# Editing a minibinder against the crossover junction endodeoxyribonuclease RusA

Target, RusA: MSNPITFILPFPPSVNTYWRHVGKKTLISEKGRKFRANAIAAVYEQLRKRPKAITEHVSVTVKMYPPSKRRMDIDNYLKAPFDALTYAGVWSDDVQVRRAIIEWCEVVKGGRFEIEIHPLNTEGGKSA

Starting binder: QIYGEPGIFVFDEDDKGDLTVIKIIKLKEATLEEVKKIFKEALEKYKDKKLNFSFFANGNHYEIDLQ

This is the structural model for those sequences.
Amino acid sequence: MSNPITFILPFPPSVNTYWRHVGKKTLISEKGRKFRANAIAAVYEQLRKRPKAITEHVSVTVKMYPPSKRRMDIDNYLKAPFDALTYAGVWSDDVQVRRAIIEWCEVVKGGRFEIEIHPLNTEGGKSA
Amino acid sequence: QIYGEPGIFVFDEDDKGDLTVIKIIKLKEATLEEVKKIFKEALEKYKDKKLNFSFFANGNHYEIDLQ
């Protein structure tokens, strides 16, 4: 019941490039749209099914494998993947995330984003 | 793995509405003719199933219900 759910996604764009401004409107950029579509495809491929949204609160562990040694602020790279996971139907709303442990890992060619999602189960009652 | 390239996921819908991947088709080009041919072949091959399709091309995701 409490087995974690793991996804490997492409390395996300920075929040600064995920959006673009056209006049006074903020729209998803082409780079953002491509990342989101690719993340959805990765979810479907790795699950071999359309997800059923997690409705519980969750704890997440995120490993960020950057594509280079360039300086990057870790908090700029979380919005895009969380938005993509919501869009893919992995959870209903990222407000469900109650704990997040996020770390930079080693440089890998092309980068990689790994997430492990732990549904929070405070009791081993009838459904356990 | 199809992300980054055009492709089609074929899903089998069960009585509860749950969708399971039964086929993943990588496309070299996402032409209308190729996509139509794939849909027609899938509908004939899996005619005893309730099918759903997800289509990925040009940074877009499309869901297609042919029921």

Every structure and binding verdict here comes from prediction, with nothing measured.

## Mutant 1: F9->H and E63->L

This mutant is predicted to perform far worse than the incumbent, which for now is the starting binder. The binder's F9 normally lies against target A41, Y44 and E45, while its E63 forms a salt bridge with target R50. Histidine is smaller and more polar than phenylalanine, and leucine cannot pair with a charge. No reliable binding pose emerges, and either edit could be responsible.

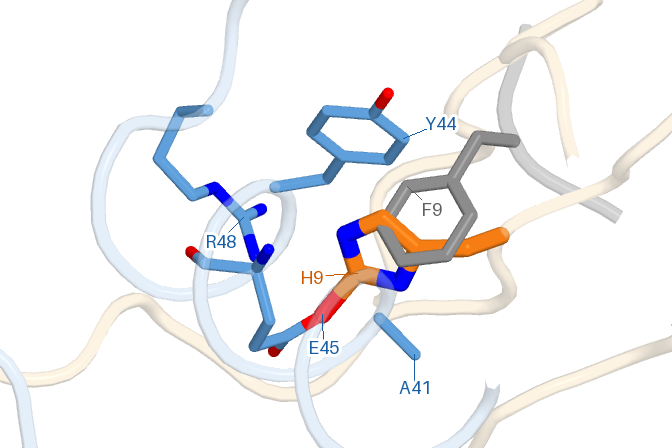
F9->H beside target A41, Y44, E45 and R48, with the old side chain gray, the new one orange and target residues blue. Only one of the repeated predictions is pictured each time, with dashes for its possible hydrogen bonds; the text goes by what most predictions agree on, which may be fewer bonds.

## Mutant 2: F11->V and E63->Y

Swapped into the incumbent, these edits severely impair predicted binding. F11, on the binder's first strand, rests against target Y44, K49 and R50. Valine probably lacks the reach to cover that patch, and tyrosine at 63 gives up the charge that complements R50. The model cannot place this mutant with confidence, so both explanations are inferences from the old contacts.

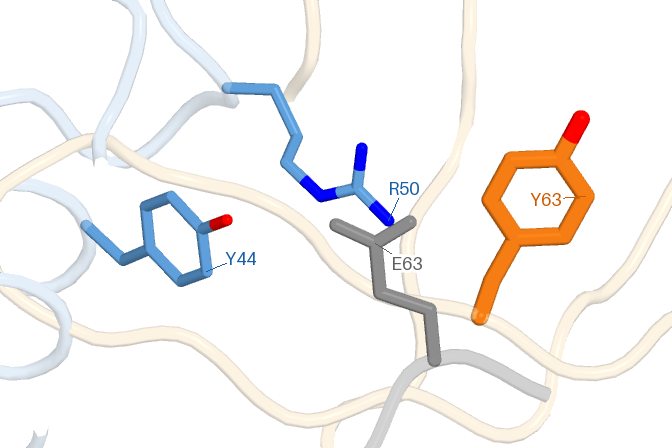
E63->Y near target Y44 and R50, with the mutant laid onto the incumbent's pose.

## Mutant 3: F11->V and D18->Q

Engagement with the target likely fades sharply. Besides shrinking F11, this mutant neutralizes the binder's D18, the salt bridge partner of target K52. Again there is no trustworthy pose. The shared F11->V is a natural suspect, but both mutants carrying it also remove an acidic partner for the target, so the case stays open.

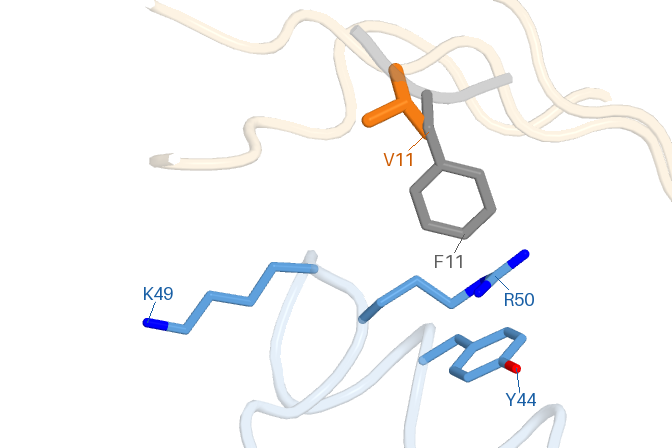
F11->V near target Y44, K49 and R50, with the mutant laid onto the incumbent's pose.

## Mutant 4: Y3->F and L19->S

This mutant outperforms the incumbent in prediction and replaces it. In the binder's N-terminal loop, Y3 touches target P10, N38 and A42; without the hydroxyl, F3 settles against A42, E45 and Q46. On the second strand, S19 keeps both the packing and the backbone hydrogen bond that leucine makes with target R50, as main-chain pairing needs no large side chain.

Elsewhere, binder T20 picks up target K49, and binder S54 gains a hydrogen bond to R50. The two edits arrive together, so neither can claim the gain alone.

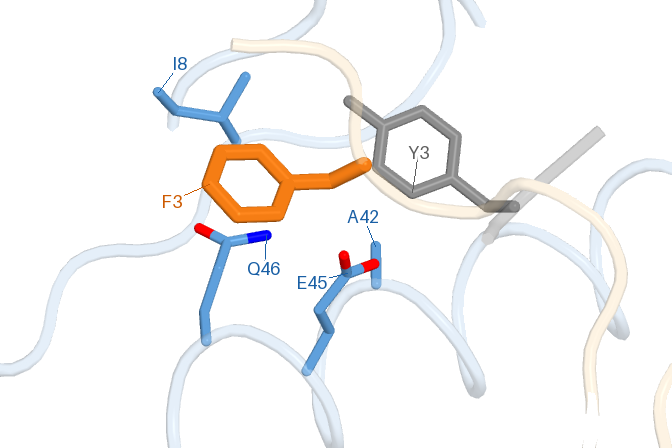
Y3->F with target I8, A42, E45 and Q46, the old binder laid onto the new pose.

## Mutant 5: F56->G

This edit badly weakens predicted binding. F56, on the binder's third strand, spreads across A37, I40, A41 and Y44 of a target helix. Small alanines flanked by larger residues offer a good seat for a flat, nonpolar ring. Glycine leaves that seat empty and may loosen the strand too, and no dependable pose is found.

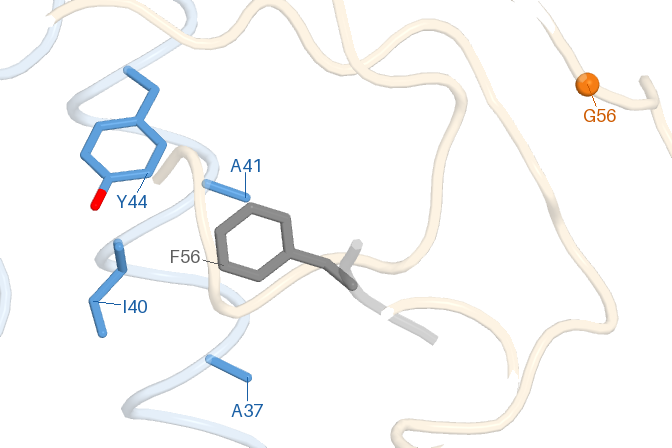
F56->G near target A37, I40, A41 and Y44, with the mutant laid onto the incumbent's pose.

## Mutant 6: A42->S

Engagement with the target likely strengthens, and this mutant becomes the incumbent. This A42 is the binder's own, located in its helix. Neither alanine nor serine makes a steady contact with the target, so the interface does not explain the gain.

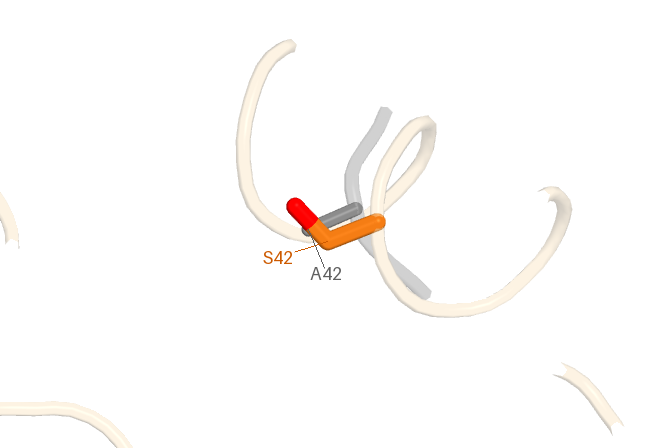
A42->S on the binder, with no target residue close enough to draw.

## Mutant 7: F9->L and F56->M

The prediction puts this mutant far behind the incumbent. Both replacements are hydrophobic, but each covers less of the target helix. Binder L9 retains Y44 and loses A41 and E45, while M56 retains I40, A41 and Y44 and loses A37.

The binder's N-terminal loop also shifts: F3 takes up target A41 as I2 leaves it, and G4 loses its backbone hydrogen bond to target N38. Ring shape seems to matter beyond plain greasiness, although the two edits cannot be separated here.

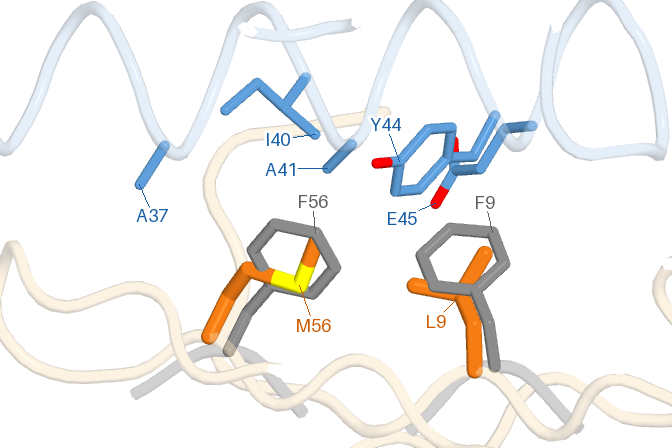
F56->M and F9->L against target A37, I40, A41, Y44 and E45.

## Mutant 8: G7->R

Added to the incumbent, this edit boosts predicted binding and is carried forward. G7, on the binder's first strand, has no lasting target contact, whereas arginine reaches target E45 and forms a salt bridge. Binder I2 lets go of target A41, and G4 loses its hydrogen bond to N38, but the new charge pair apparently outweighs both losses.

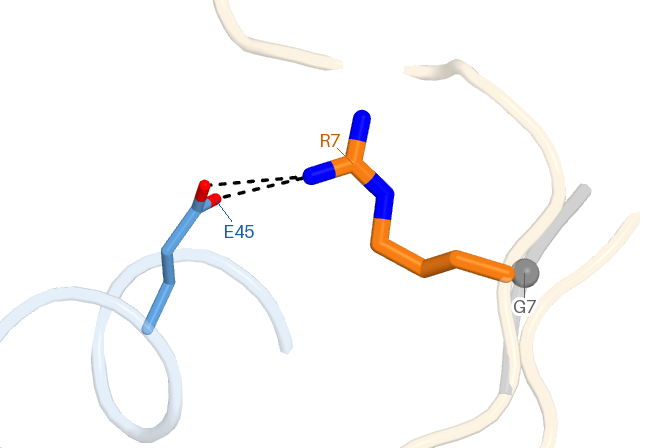
G7->R next to target E45.

## Mutant 9: H61->Y

Engagement with the target likely weakens. In the incumbent, H61 on the binder's fourth strand leans on target I40. Tyrosine keeps that contact and adds A37, so lost packing is no explanation. Histidine's particular size and polarity may suit this spot, but the contacts do not settle it.

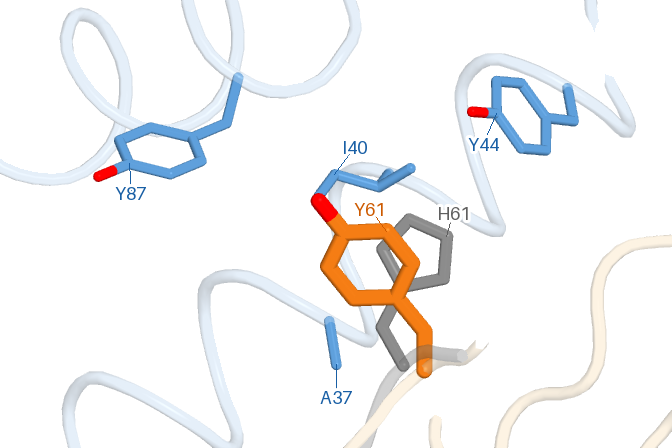
H61->Y among target A37, I40, Y44 and Y87.

## Mutant 10: I2->Q and I24->W

This mutant is predicted to do worse than the incumbent. Binder position 2 has no steady target contact as either isoleucine or glutamine. I24, on the second strand, only grazes target E45 and R48, while tryptophan lies against R48. An indole beside an arginine is often favorable, so the contacts leave this decline unexplained, and it could come from either edit.

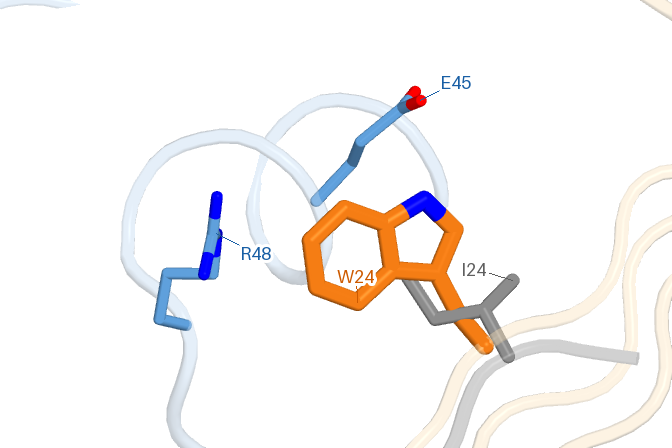
I24->W beside target E45 and R48.

## Mutant 11: V21->P and F56->T

Together, these edits cut predicted binding drastically. The binder's V21 makes a backbone hydrogen bond with target R48. Proline, which has no amide hydrogen, still touches R48 but loses that bond. Nearby, binder S19 loses its hold on target R50 and D18 stops packing against K52.

Meanwhile, T56 reaches only target A37 and A41, leaving I40 and Y44. Binder F11 gains a contact with R48 and E13 a salt bridge with R50, but these apparently cannot offset damage to both the backbone pairing and the helix patch.

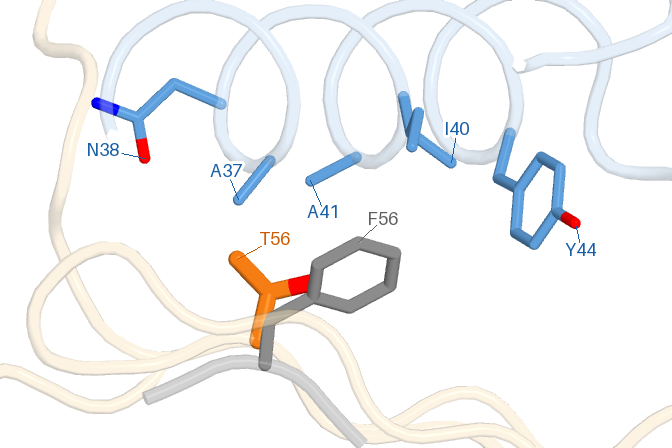
F56->T facing target A37, N38, I40, A41 and Y44.

## Mutant 12: S54->H

This mutant's hold on the target likely slackens. Like serine, histidine on the binder's third strand touches target Y44 and hydrogen bonds to R50, and binder I24 even gains packing against R48. The contacts show no clear loss. One possibility is that the smaller serine fits more comfortably between Y44 and R50.

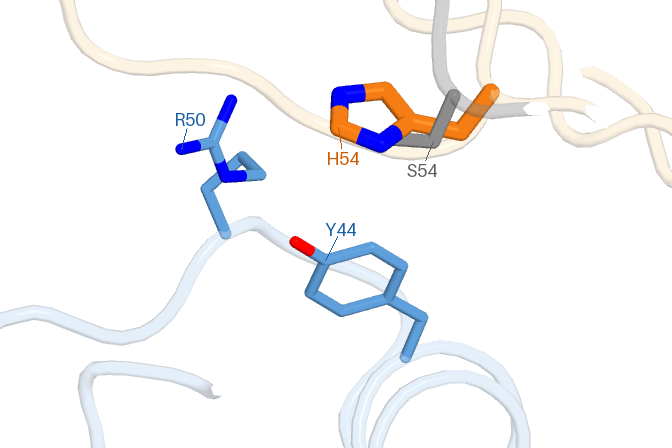
S54->H by target Y44 and R50.

## Mutant 13: F39->I and N60->F

This mutant is predicted to beat the incumbent, and both edits are kept. Position 39, in the binder's helix, makes no steady target contact before or after. On the fourth strand, N60 hydrogen bonds to target R33, and F60 trades that bond for packing against the same residue. An aromatic face suits arginine's long chain and flat, charged tip, which makes F60 a plausible contributor, though an indirect effect of I39 cannot be excluded.

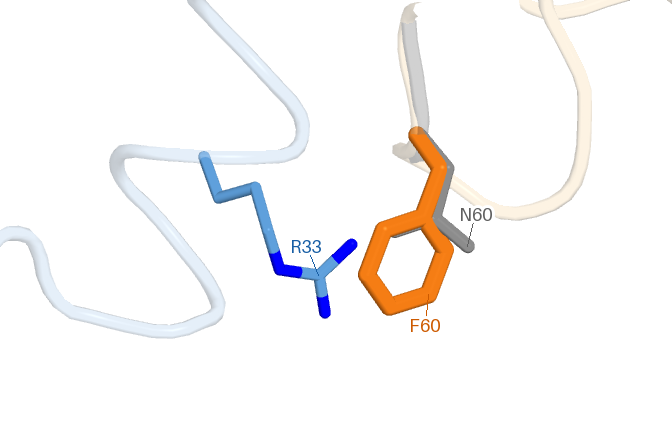
N60->F alongside target R33.

## Mutant 14: F3->Y

Putting the original tyrosine back impairs predicted binding. By now the binder's F3 nestles against target I8, L9, P10 and A42, a largely nonpolar patch. Tyrosine keeps only P10 from that set and moves toward N38, perhaps because its hydroxyl prefers polar surroundings. This single edit supports phenylalanine at position 3, at least in the current background.

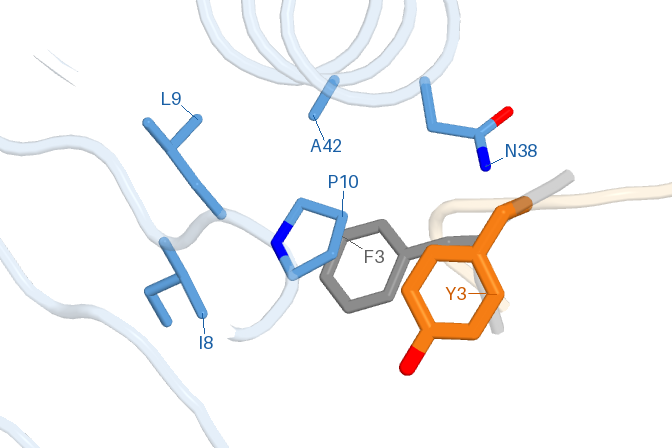
F3->Y near target I8, L9, P10, N38 and A42.

## Mutant 15: G59->S and H61->M

Engagement with the target likely drops steeply. The binder's G59 sits in a loop and hydrogen bonds through its backbone to target R33. Serine touches K34 instead, and neighboring F60 also loses R33. M61 still contacts target I40, as histidine does.

New backbone hydrogen bonds, from binder G4 to target N38 and binder F53 to target R50, do not compensate. Glycine may allow a turn that holds the loop against R33, but the methionine could share the blame.

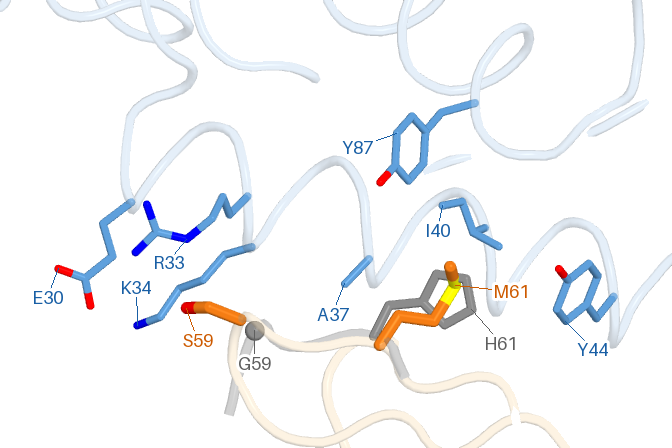
G59->S and H61->M with target E30, R33, K34, A37, I40, Y44 and Y87.

## Mutant 16: F9->Y

This mutant is predicted to perform far worse than the incumbent. Binder Y9 keeps the packing against target A41, Y44 and E45 and adds a hydrogen bond to E45, so the contacts do not account for such a large fall. With histidine and leucine also appearing in much poorer mutants, albeit alongside other edits, this site may need both phenylalanine's shape and its lack of polar groups.

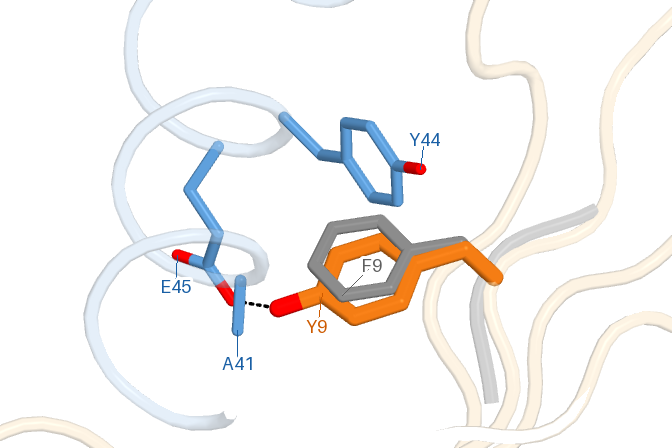
F9->Y against target A41, Y44 and E45.

## The resulting design

The best design overall is mutant 13, which carries Y3->F, G7->R, L19->S, F39->I, A42->S and N60->F. Its modelled interface is confident, and its predicted binding is far better than the starting binder's.

Final binder: QIFGEPRIFVFDEDDKGDSTVIKIIKLKEATLEEVKKIIKESLEKYKDKKLNFSFFANGFHYEIDLQ

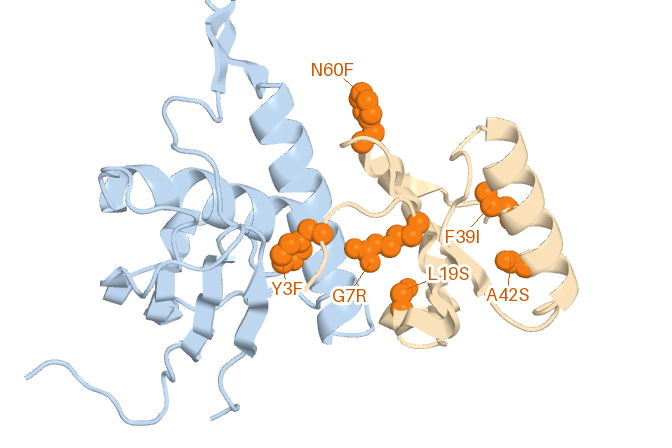
The whole final complex, with the target pale blue, the binder pale orange and side chains that differ from the start as orange spheres.

## What RusA wants from a binder

The predictions favor phenylalanines at binder positions 9 and 56, covering the target's helical face around A37, I40, A41 and Y44. Another at 3 suits the nonpolar patch of target I8, L9, P10 and A42. F11, against target Y44, K49 and R50, also looks worth keeping, though it is never edited alone.

Around that core, the preferred design matches charges: binder R7 with target E45, D18 with K52, and E63 with R50. Only the first pair is tested in isolation. Binder positions 19 and 21 pair their backbones with target R50 and R48, while G59 and F60 meet R33. Serine at 54 and histidine at 61 both fare better than the larger residues tried there.

The predictions argue against shrinking the central rings, adding a hydroxyl at 3 or 9, and, less conclusively, putting proline in the pairing strand or replacing G59. Extra contacts alone are a poor guide, since several mutants gain them and still lose predicted binding.